Researcher: The target is peptide deformylase from Candidatus Vidania fulgoroideae, possibly just one domain of it, and the binder is a 70-residue miniprotein.

Target sequence: MLLFFYLSSMKIFFPDKLLFKKSKKVKNYKKINNILRIMKKEIKNYKEYVAISSVQIGYLKRIFIVKNILNKKYYTFINPKILWKSKIKKYSYEGCISIPNFYNKILRNREILLETYCEKKIYHKFFFKNFFSFCVQHEIDHLNGKLINMV

Starting binder: MKELSPEEQEKLLKRVKKIAFGPEAENYTIERDEETVTLYVLNYPPGKNAAIEMDKKAGDGGLPTIVEEL

Backbone model:
Amino acid sequence: MLLFFYLSSMKIFFPDKLLFKKSKKVKNYKKINNILRIMKKEIKNYKEYVAISSVQIGYLKRIFIVKNILNKKYYTFINPKILWKSKIKKYSYEGCISIPNFYNKILRNREILLETYCEKKIYHKFFFKNFFSFCVQHEIDHLNGKLINMV
Amino acid sequence: MKELSPEEQEKLLKRVKKIAFGPEAENYTIERDEETVTLYVLNYPPGKNAAIEMDKKAGDGGLPTIVEEL
């Protein structure tokens, strides 16, 4: 019986108040390595989830990571900002690590252009469509204190 | 995820070019290698080049990366 085995985890679950707070920009990139290590450790345990925001492990910083299953890389997104979003929207069926066994149908922009920094403070722009567009919008919602059960 | 045809890949890259650099970025070329397709934006702004690249296997959910040169 493993029903209560999240005690060894640093994960934050609904309705913890931290999940509703707006995360703050990262200013000191030298102090986030431990946050990134914990985020990667936690997301490794979830085969069905490809992304996690730092607020979900208790850190109110504007950081999320995405696991790209095609090339087995983790992409780190720090201080992300959506520069452009398509007028076309699609329904996305989403779950959330912080709300176990809850799924919702969310209307999302089909495409986005994102600017961000990586852990080495290097500037990047990414174009996302479909699944990863929905995924990135989901993680940015977390950084803004918004969950899929509030839409 | 299904792979995009070469025509679909080029259409996507041209769309990203228009979104990221605007309609004024008219000069471009597209190059392919074994794993990637790259659209090079030429001389925009004047004196600068940029690249938009994607994995050929990324399919409909791909992650095109914009590589800008300053």
């Amino acid at each position: 019986m493993l029903l209560f085995f999240y005690l060894s985890s640093m994960k934050i679950f609904f309705p913890d108040k931290l999940l509703f707070k707006k995360s703050k920009k990262v200013k000191n990139y030298k102090k986030i390595n431990n946050i990134l290590r914990i985020m990667k450790k936690e997301i490794k345990n979830y085969k069905e989830y490809v992304a996690i925001s730092s607020v979900q492990i208790g850190y109110l910083k504007r950081i999320f990571i995405v696991k790209n299953i095609l090339n087995k890389k983790y992409y780190t997104f720090i201080n992300p900002k959506i520069l452009w979003k398509s007028k076309i929207k699609k329904y996305s069926y989403e779950g959330c690590i912080s709300i176990p066994n809850f799924y919702n149908k969310i209307l999302r922009n089909r495409e986005i252009l994102l600017e961000t920094y990586c852990e080495k403070k290097i500037y990047h722009k990414f174009f996302f469509k479909n699944f990863f567009s929905f995924c990135v919008q989901h993680e940015i919602d977390h950084l803004n204190g918004k969950l899929i059960n509030m839409v | 995820m299904k792979e995009l045809s070469p025509e679909e890949q080029e259409k996507l890259l041209k769309r990203v070019k228009k979104i990221a650099f605007g309609p004024e970025a008219e000069n471009y070329t597209i190059e392919r290698d074994e794993e990637t397709v790259t659209l090079y934006v030429l001389n925009y702004p004047p004196g600068k080049n940029a690249a938009i690249e994607m994995d050929k296997k990324a399919g409909d959910g791909g992650l095109p990366t914009i590589v800008e040169e300053l």

What is the site like?

Modeller: It centres on a target strand running from Lys125 to Lys129. The binder's first helix lays Leu12, Val16 and Ile19 against target Phe127, while its Pro64 and Ile66 form backbone hydrogen bonds with the strand. Salt bridges join binder Arg15, Asp60 and Glu68 to target Glu111, Lys129 and Lys125, respectively. All structures and effects on binding here are computational judgements from a predicted interface, not measurements.

Researcher: What happens with lysine in place of the binder's Pro23?

Modeller: Computed binding goes down sharply, and the binder has no reliable placement. Pro23 makes no lasting target contact, so contacts don't explain this. Its rigid ring may shape the loop after the first helix.

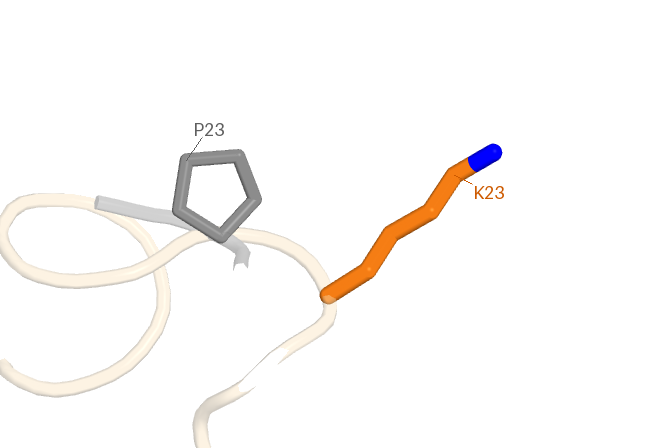
Lysine in place of Pro23, overlaid on the earlier pose, with old side chains gray, new ones orange and target residues blue, though none is near enough to draw here. The close-ups each come from a single predicted structure, whose polar contacts are dashed; a bond that most other predictions lack is treated as absent in the text.

Researcher: And alanine in place of Ile19, with asparagine in place of Gly59?

Modeller: That design takes computed binding far down, leaving the pose uncertain. Ile19 rests against target Trp84 and Phe127, which alanine is probably too short to bridge. Gly59 has no regular contact, but its mutation could also contribute.

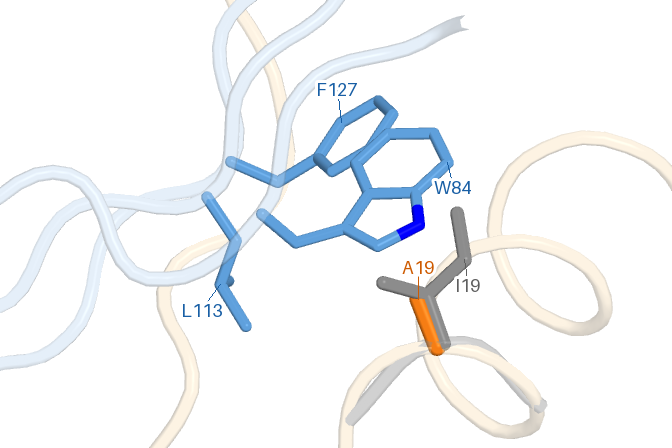
Alanine in place of Ile19 on the earlier pose, with target Trp84, Leu113 and Phe127.

Researcher: How about proline in place of Val16?

Modeller: Computed binding drops steeply. Val16 sits on target Phe127, and the variant finds no dependable position. Proline lacks the backbone hydrogen a helix needs, so it probably distorts this face.

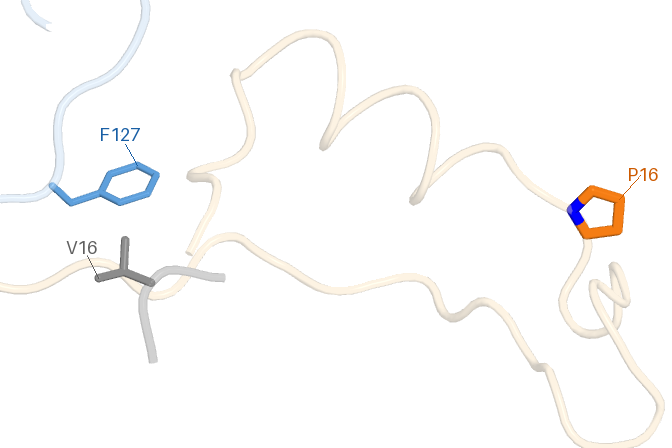
Proline in place of Val16 on the earlier pose, with target Phe127.

Researcher: What about asparagine in place of Asp55 and threonine in place of Gly62?

Modeller: Computed binding goes up, making this the running best. Position 55 stays clear of the target, and loop position 62 goes from grazing Phe127 and Lys129 to grazing target Phe132. Nearby, the strand pairing slips by one residue: binder Thr65 takes over the backbone bond to Phe127 from Pro64, which now nestles against target Phe126 and Phe128. Binder Leu63 leaves Phe128 and Phe132. That rearrangement may explain the gain, though neither mutation is isolated.

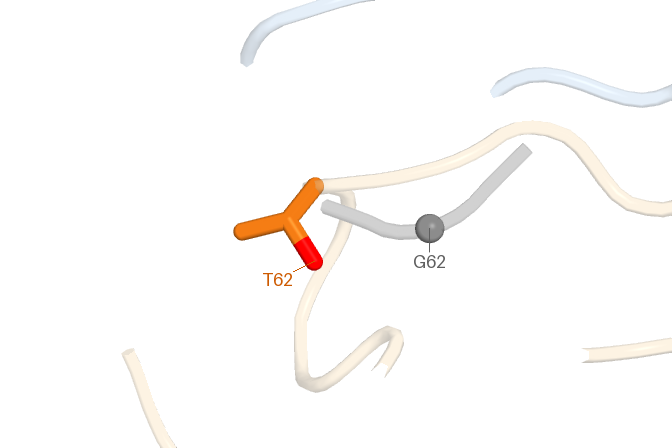
Threonine in place of Gly62, with no target residue near enough to draw.

Researcher: On that design, what do histidine in place of Asp60 and methionine in place of Gly61 do?

Modeller: They send computed binding a long way down, with no trustworthy pose. Asp60 holds the salt bridge to target Lys129 and hydrogen bonds to Asn130, and histidine lacks its negative charge. Methionine may also strain the loop where Gly61 skims target Lys129, Phe131 and Phe132.

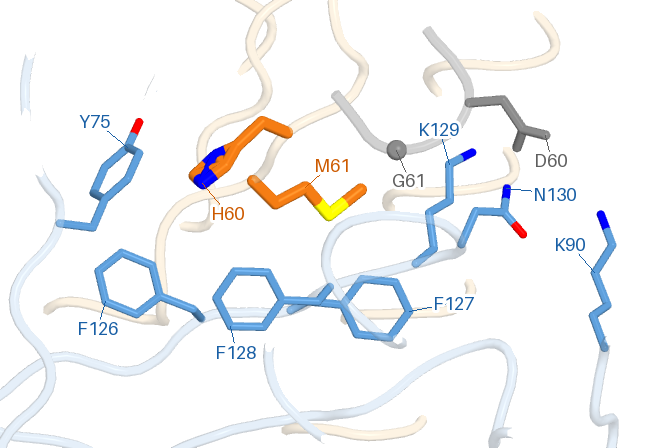
Histidine in place of Asp60 and methionine in place of Gly61 on the earlier pose, with target residues including Lys129 and Asn130.

Researcher: Valine in place of Ile19, with glutamine in place of Thr62?

Modeller: The result is a large fall in computed binding and no settled placement. Valine offers one carbon less to target Trp84 and Phe127, while glutamine lengthens a loop residue that only brushes Phe132. Either could be responsible.

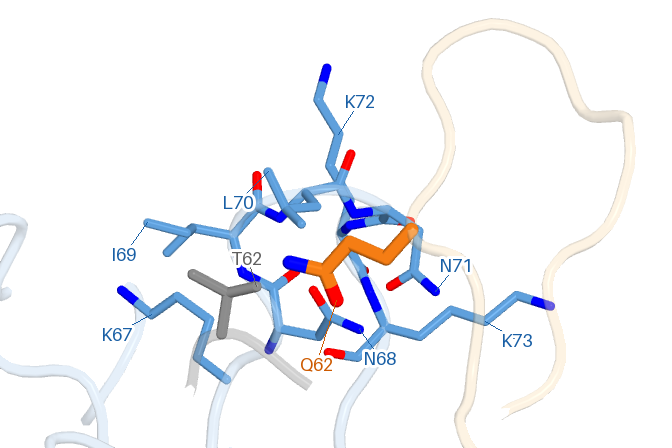
Glutamine in place of Thr62 on the earlier pose, with target Lys67 through Lys73.

Researcher: Suppose we take glutamine in place of Arg15 and glycine in place of Asp60.

Modeller: Computed binding goes down heavily, and the docking becomes uncertain. These mutations remove the charges that pair with target Glu111 and Lys129. Any relief from the repulsion between Arg15 and target Arg110 apparently fails to compensate.

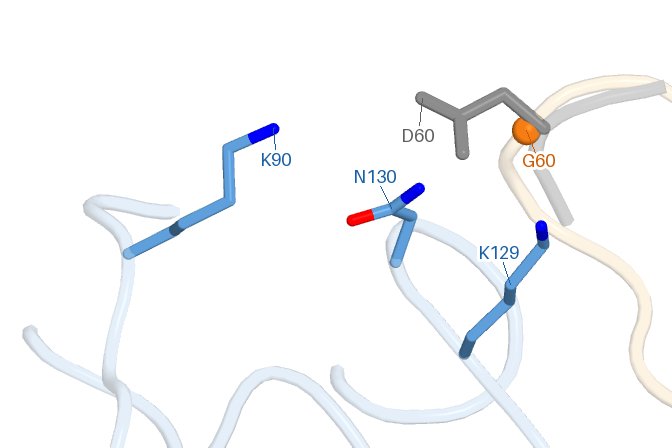
Glycine in place of Asp60 on the earlier pose, with target Lys90, Lys129 and Asn130.

Researcher: What of proline in place of Ile19 and serine in place of Ala20?

Modeller: Down goes computed binding, by a wide margin, without a clear pose. Proline probably disturbs the helix where Ile19 meets target Trp84 and Phe127. Serine adds polarity where Ala20 lightly touches the nonpolar target Leu113.

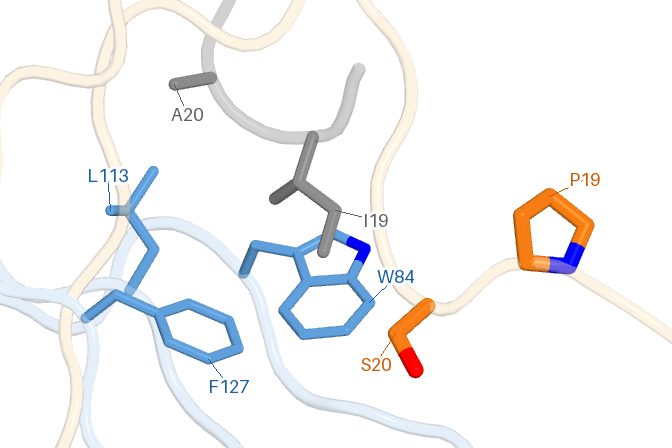
Proline in place of Ile19 and serine in place of Ala20 on the earlier pose, with target Trp84, Leu113 and Phe127.

Researcher: How does lysine in place of Arg15 fare alongside alanine in place of Leu63?

Modeller: Computed binding is much lower, with no convincing placement. Lysine keeps the charge but lacks arginine's forked tip for gripping target Glu111. Alanine shortens a side chain that now leans on target Leu70. The two effects can't be separated.

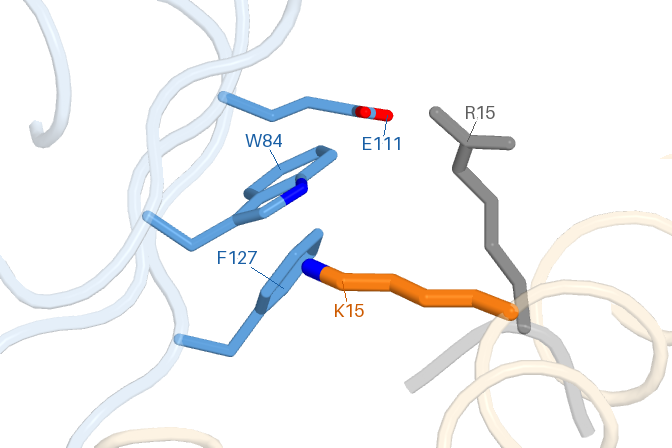
Lysine in place of Arg15 on the earlier pose, with target Trp84, Glu111 and Phe127.

Researcher: And alanine in place of Asp60, with tyrosine in place of Thr65?

Modeller: This pair brings computed binding down sharply and leaves the pose in doubt. Alanine cannot form the salt bridge to target Lys129. Thr65 both bonds to and lies against target Phe127, where a tyrosine ring may be too bulky.

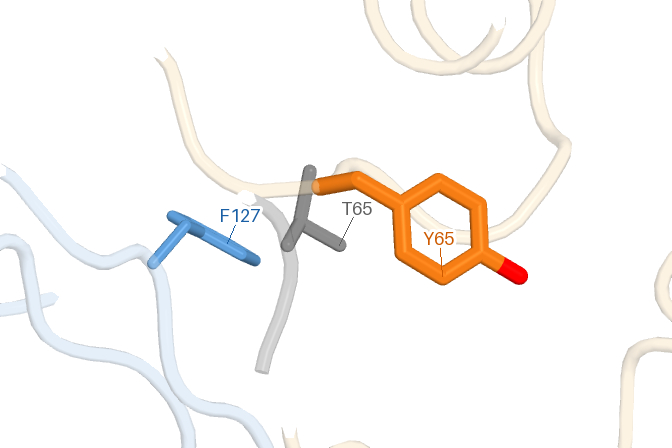
Tyrosine in place of Thr65, with target Phe127.

Researcher: What about valine in place of Ile19 with glutamate in place of Thr62?

Modeller: Computed binding falls far, and no reliable arrangement emerges. The shared valine suggests that target Trp84 and Phe127 need isoleucine's reach. But both designs also put a longer polar residue at position 62, near Phe132, so the cause stays open.

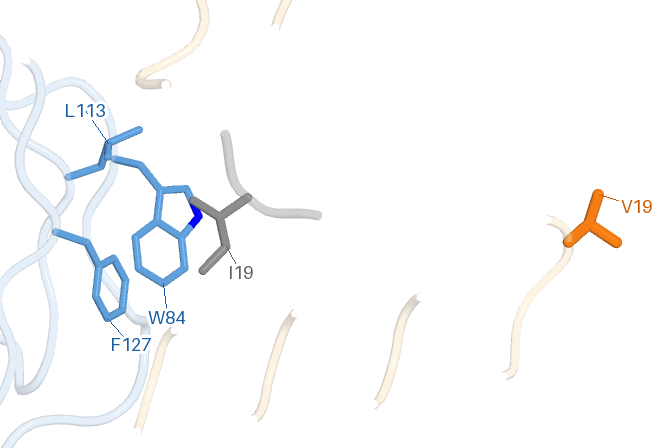
Valine in place of Ile19 on the earlier pose, with target Trp84, Leu113 and Phe127.

Researcher: Isoleucine in place of Leu63 and valine in place of Ile66?

Modeller: Computed binding goes down greatly, with the binder's position unresolved. Leu63 contacts target Leu70, and Ile66 contacts target Phe126. Both replacements stay hydrophobic, so earlier branching at 63 or shorter reach at 66 may spoil the fit.

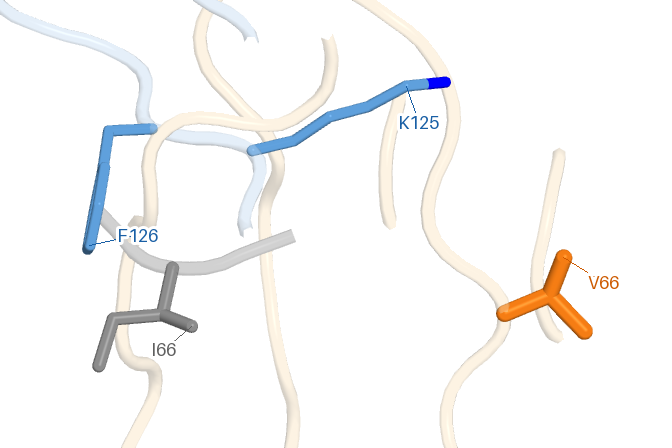
Valine in place of Ile66 on the earlier pose, with target Lys125 and Phe126.

Researcher: What does lysine in place of Glu26 do?

Modeller: It moves computed binding up and becomes the running best. Neither side chain at this loop position keeps a target contact, so the interface doesn't explain the gain.

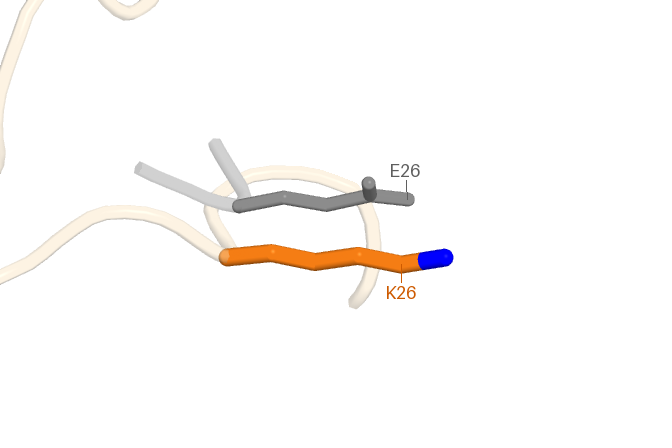
Lysine in place of Glu26, with no target residue near enough to draw.

Researcher: From there, what about phenylalanine in place of Lys17, serine in place of Leu63 and isoleucine in place of Thr65?

Modeller: Computed binding goes up, and all three carry forward. Ile65 keeps the backbone bond and side-chain contact with target Phe127, plausibly suiting the ring better than polar threonine. Ser63 only brushes target Leu70, and helix position 17 stays out of contact. Binder Asn55 now reaches Leu70 and Ala20 settles on target Leu113, while Leu12 leaves Phe127. No single mutation can take the credit.

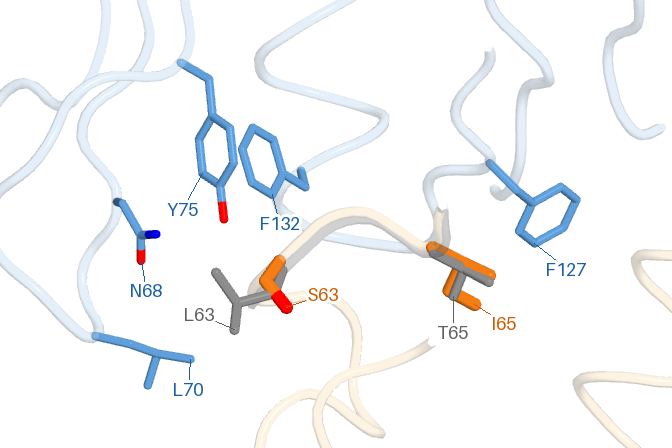
Isoleucine in place of Thr65 and serine in place of Leu63, with target residues including Leu70 and Phe127.

Researcher: Glutamine in place of Arg15, with leucine in place of Pro64?

Modeller: Computed binding goes down, so the running best stands. Gln15 merely grazes target Glu111, losing the salt bridge. Pro64 fits among target Tyr75, Phe126, Phe128 and Phe132; leucine keeps Tyr75 and Phe128 and reaches target Asn68, but misses the other rings. Binder Gly61 also loses a backbone bond to Phe132, suggesting that proline helps organise the loop.

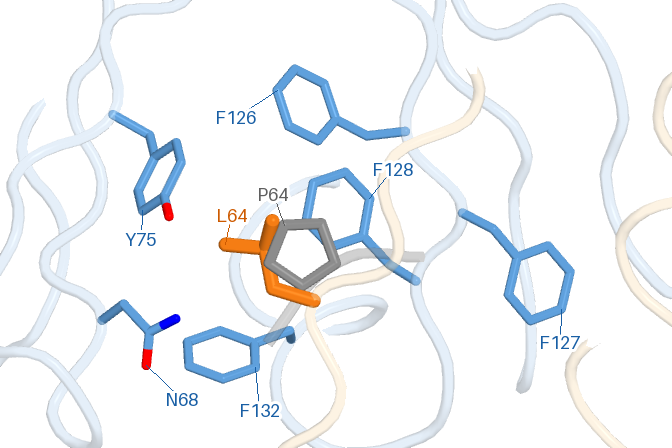
Leucine in place of Pro64, with target residues including Tyr75, Phe126, Phe128 and Phe132.

Researcher: How about leucine in place of Thr62, methionine in place of Ser63 and threonine in place of Ile65?

Modeller: There is a steep drop in computed binding. Leu62 loosens threonine's contact with target Ile69, while Met63 presses on target Asn68 and Leu70. Thr65 retains only its backbone bond to Phe127. Binder Ala20, Asn55 and Gly61 lose contacts too. Threonine serves at 65 in earlier designs, so the bulkier loop may be what displaces the binder.

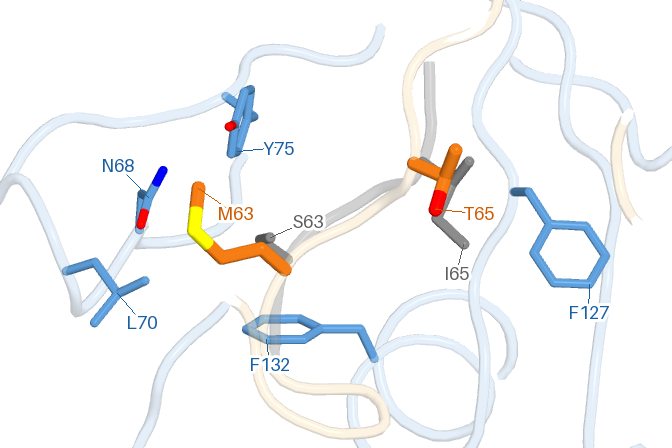
Methionine in place of Ser63 and threonine in place of Ile65, with target residues including Asn68, Leu70 and Phe127.

Researcher: And isoleucine in place of Glu3, with threonine in place of Glu53?

Modeller: Up goes computed binding, giving a new running best. Neither position, in a loop and a strand respectively, holds a target contact before or after. Binder Ala58 gains contact with target Leu70, and Asp60 lies closer against Lys129, so the effect seems indirect.

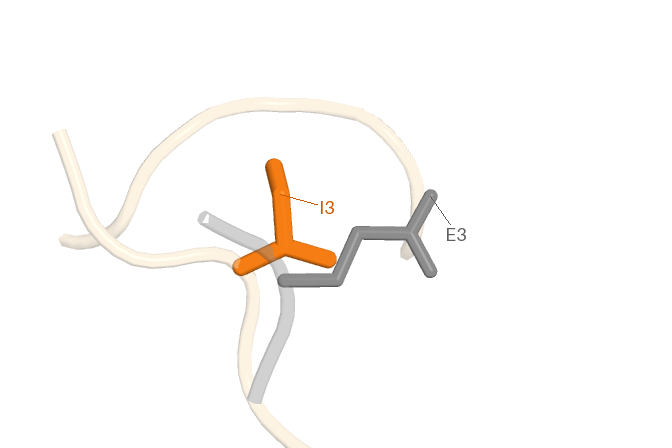
Isoleucine in place of Glu3, with no target residue near enough to draw.

Researcher: What about alanine in place of Val16, tryptophan in place of Gly61 and valine in place of Ser63?

Modeller: Computed binding goes down a great deal. Ala16 still meets target Phe127. Trp61 lies on target Ile69 and Phe131 but forfeits glycine's backbone bond to Phe132. Val63 leans on target Leu70, which binder Ala58 leaves, and Leu12 and Asp60 lose packing against Lys129. The added bulk probably unseats the loop.

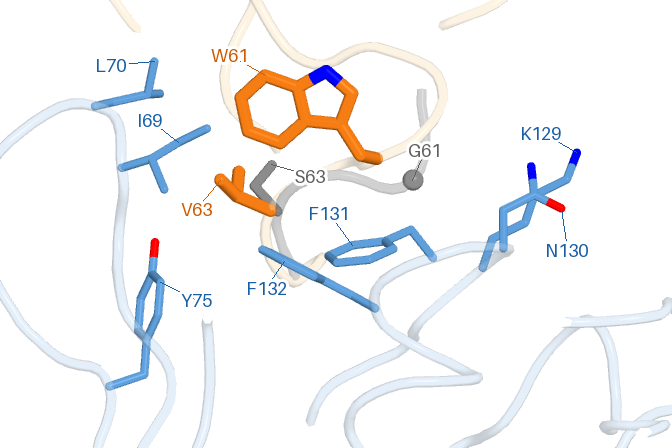
Tryptophan in place of Gly61 and valine in place of Ser63, with target residues including Ile69, Leu70, Phe131 and Phe132.

Researcher: Which design is best overall?

Modeller: The one carrying Ile3, Phe17, Lys26, Thr53, Asn55, Thr62, Ser63 and Ile65. Its computed binding is far above the start's, with a confidently predicted interface.

Final binder: MKILSPEEQEKLLKRVFKIAFGPEAKNYTIERDEETVTLYVLNYPPGKNAAITMNKKAGDGTSPIIVEEL

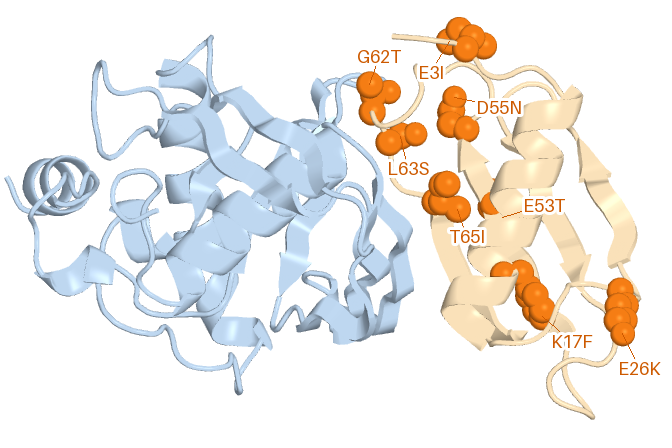
The final complex, with the target pale blue, the binder pale orange and side chains that differ from the start as orange spheres.

Researcher: So what does this target want from a binder?

Modeller: The predictions favor a strand that pairs with the target's, through binder Ile65 to Phe127 and Val67 to Lys125, with Ile66 on Phe126. They favor nonpolar helix residues: Val16 and Ile19 over target Phe127, Ile19 also reaching Trp84, and Ala20 against Leu113. Binder Arg15 and Asp60 supply opposite charges for target Glu111 and Lys129. The loop does best with Gly61 bonding to target Phe132, small Thr62 and Ser63 beside target Ile69 and Leu70, and Pro64 among the aromatic rings.

They argue against helix prolines, replacing Pro23, shrinking Ile19, losing either salt bridge and adding bulk at positions 61 and 62, though most of those lessons rest on combined mutations.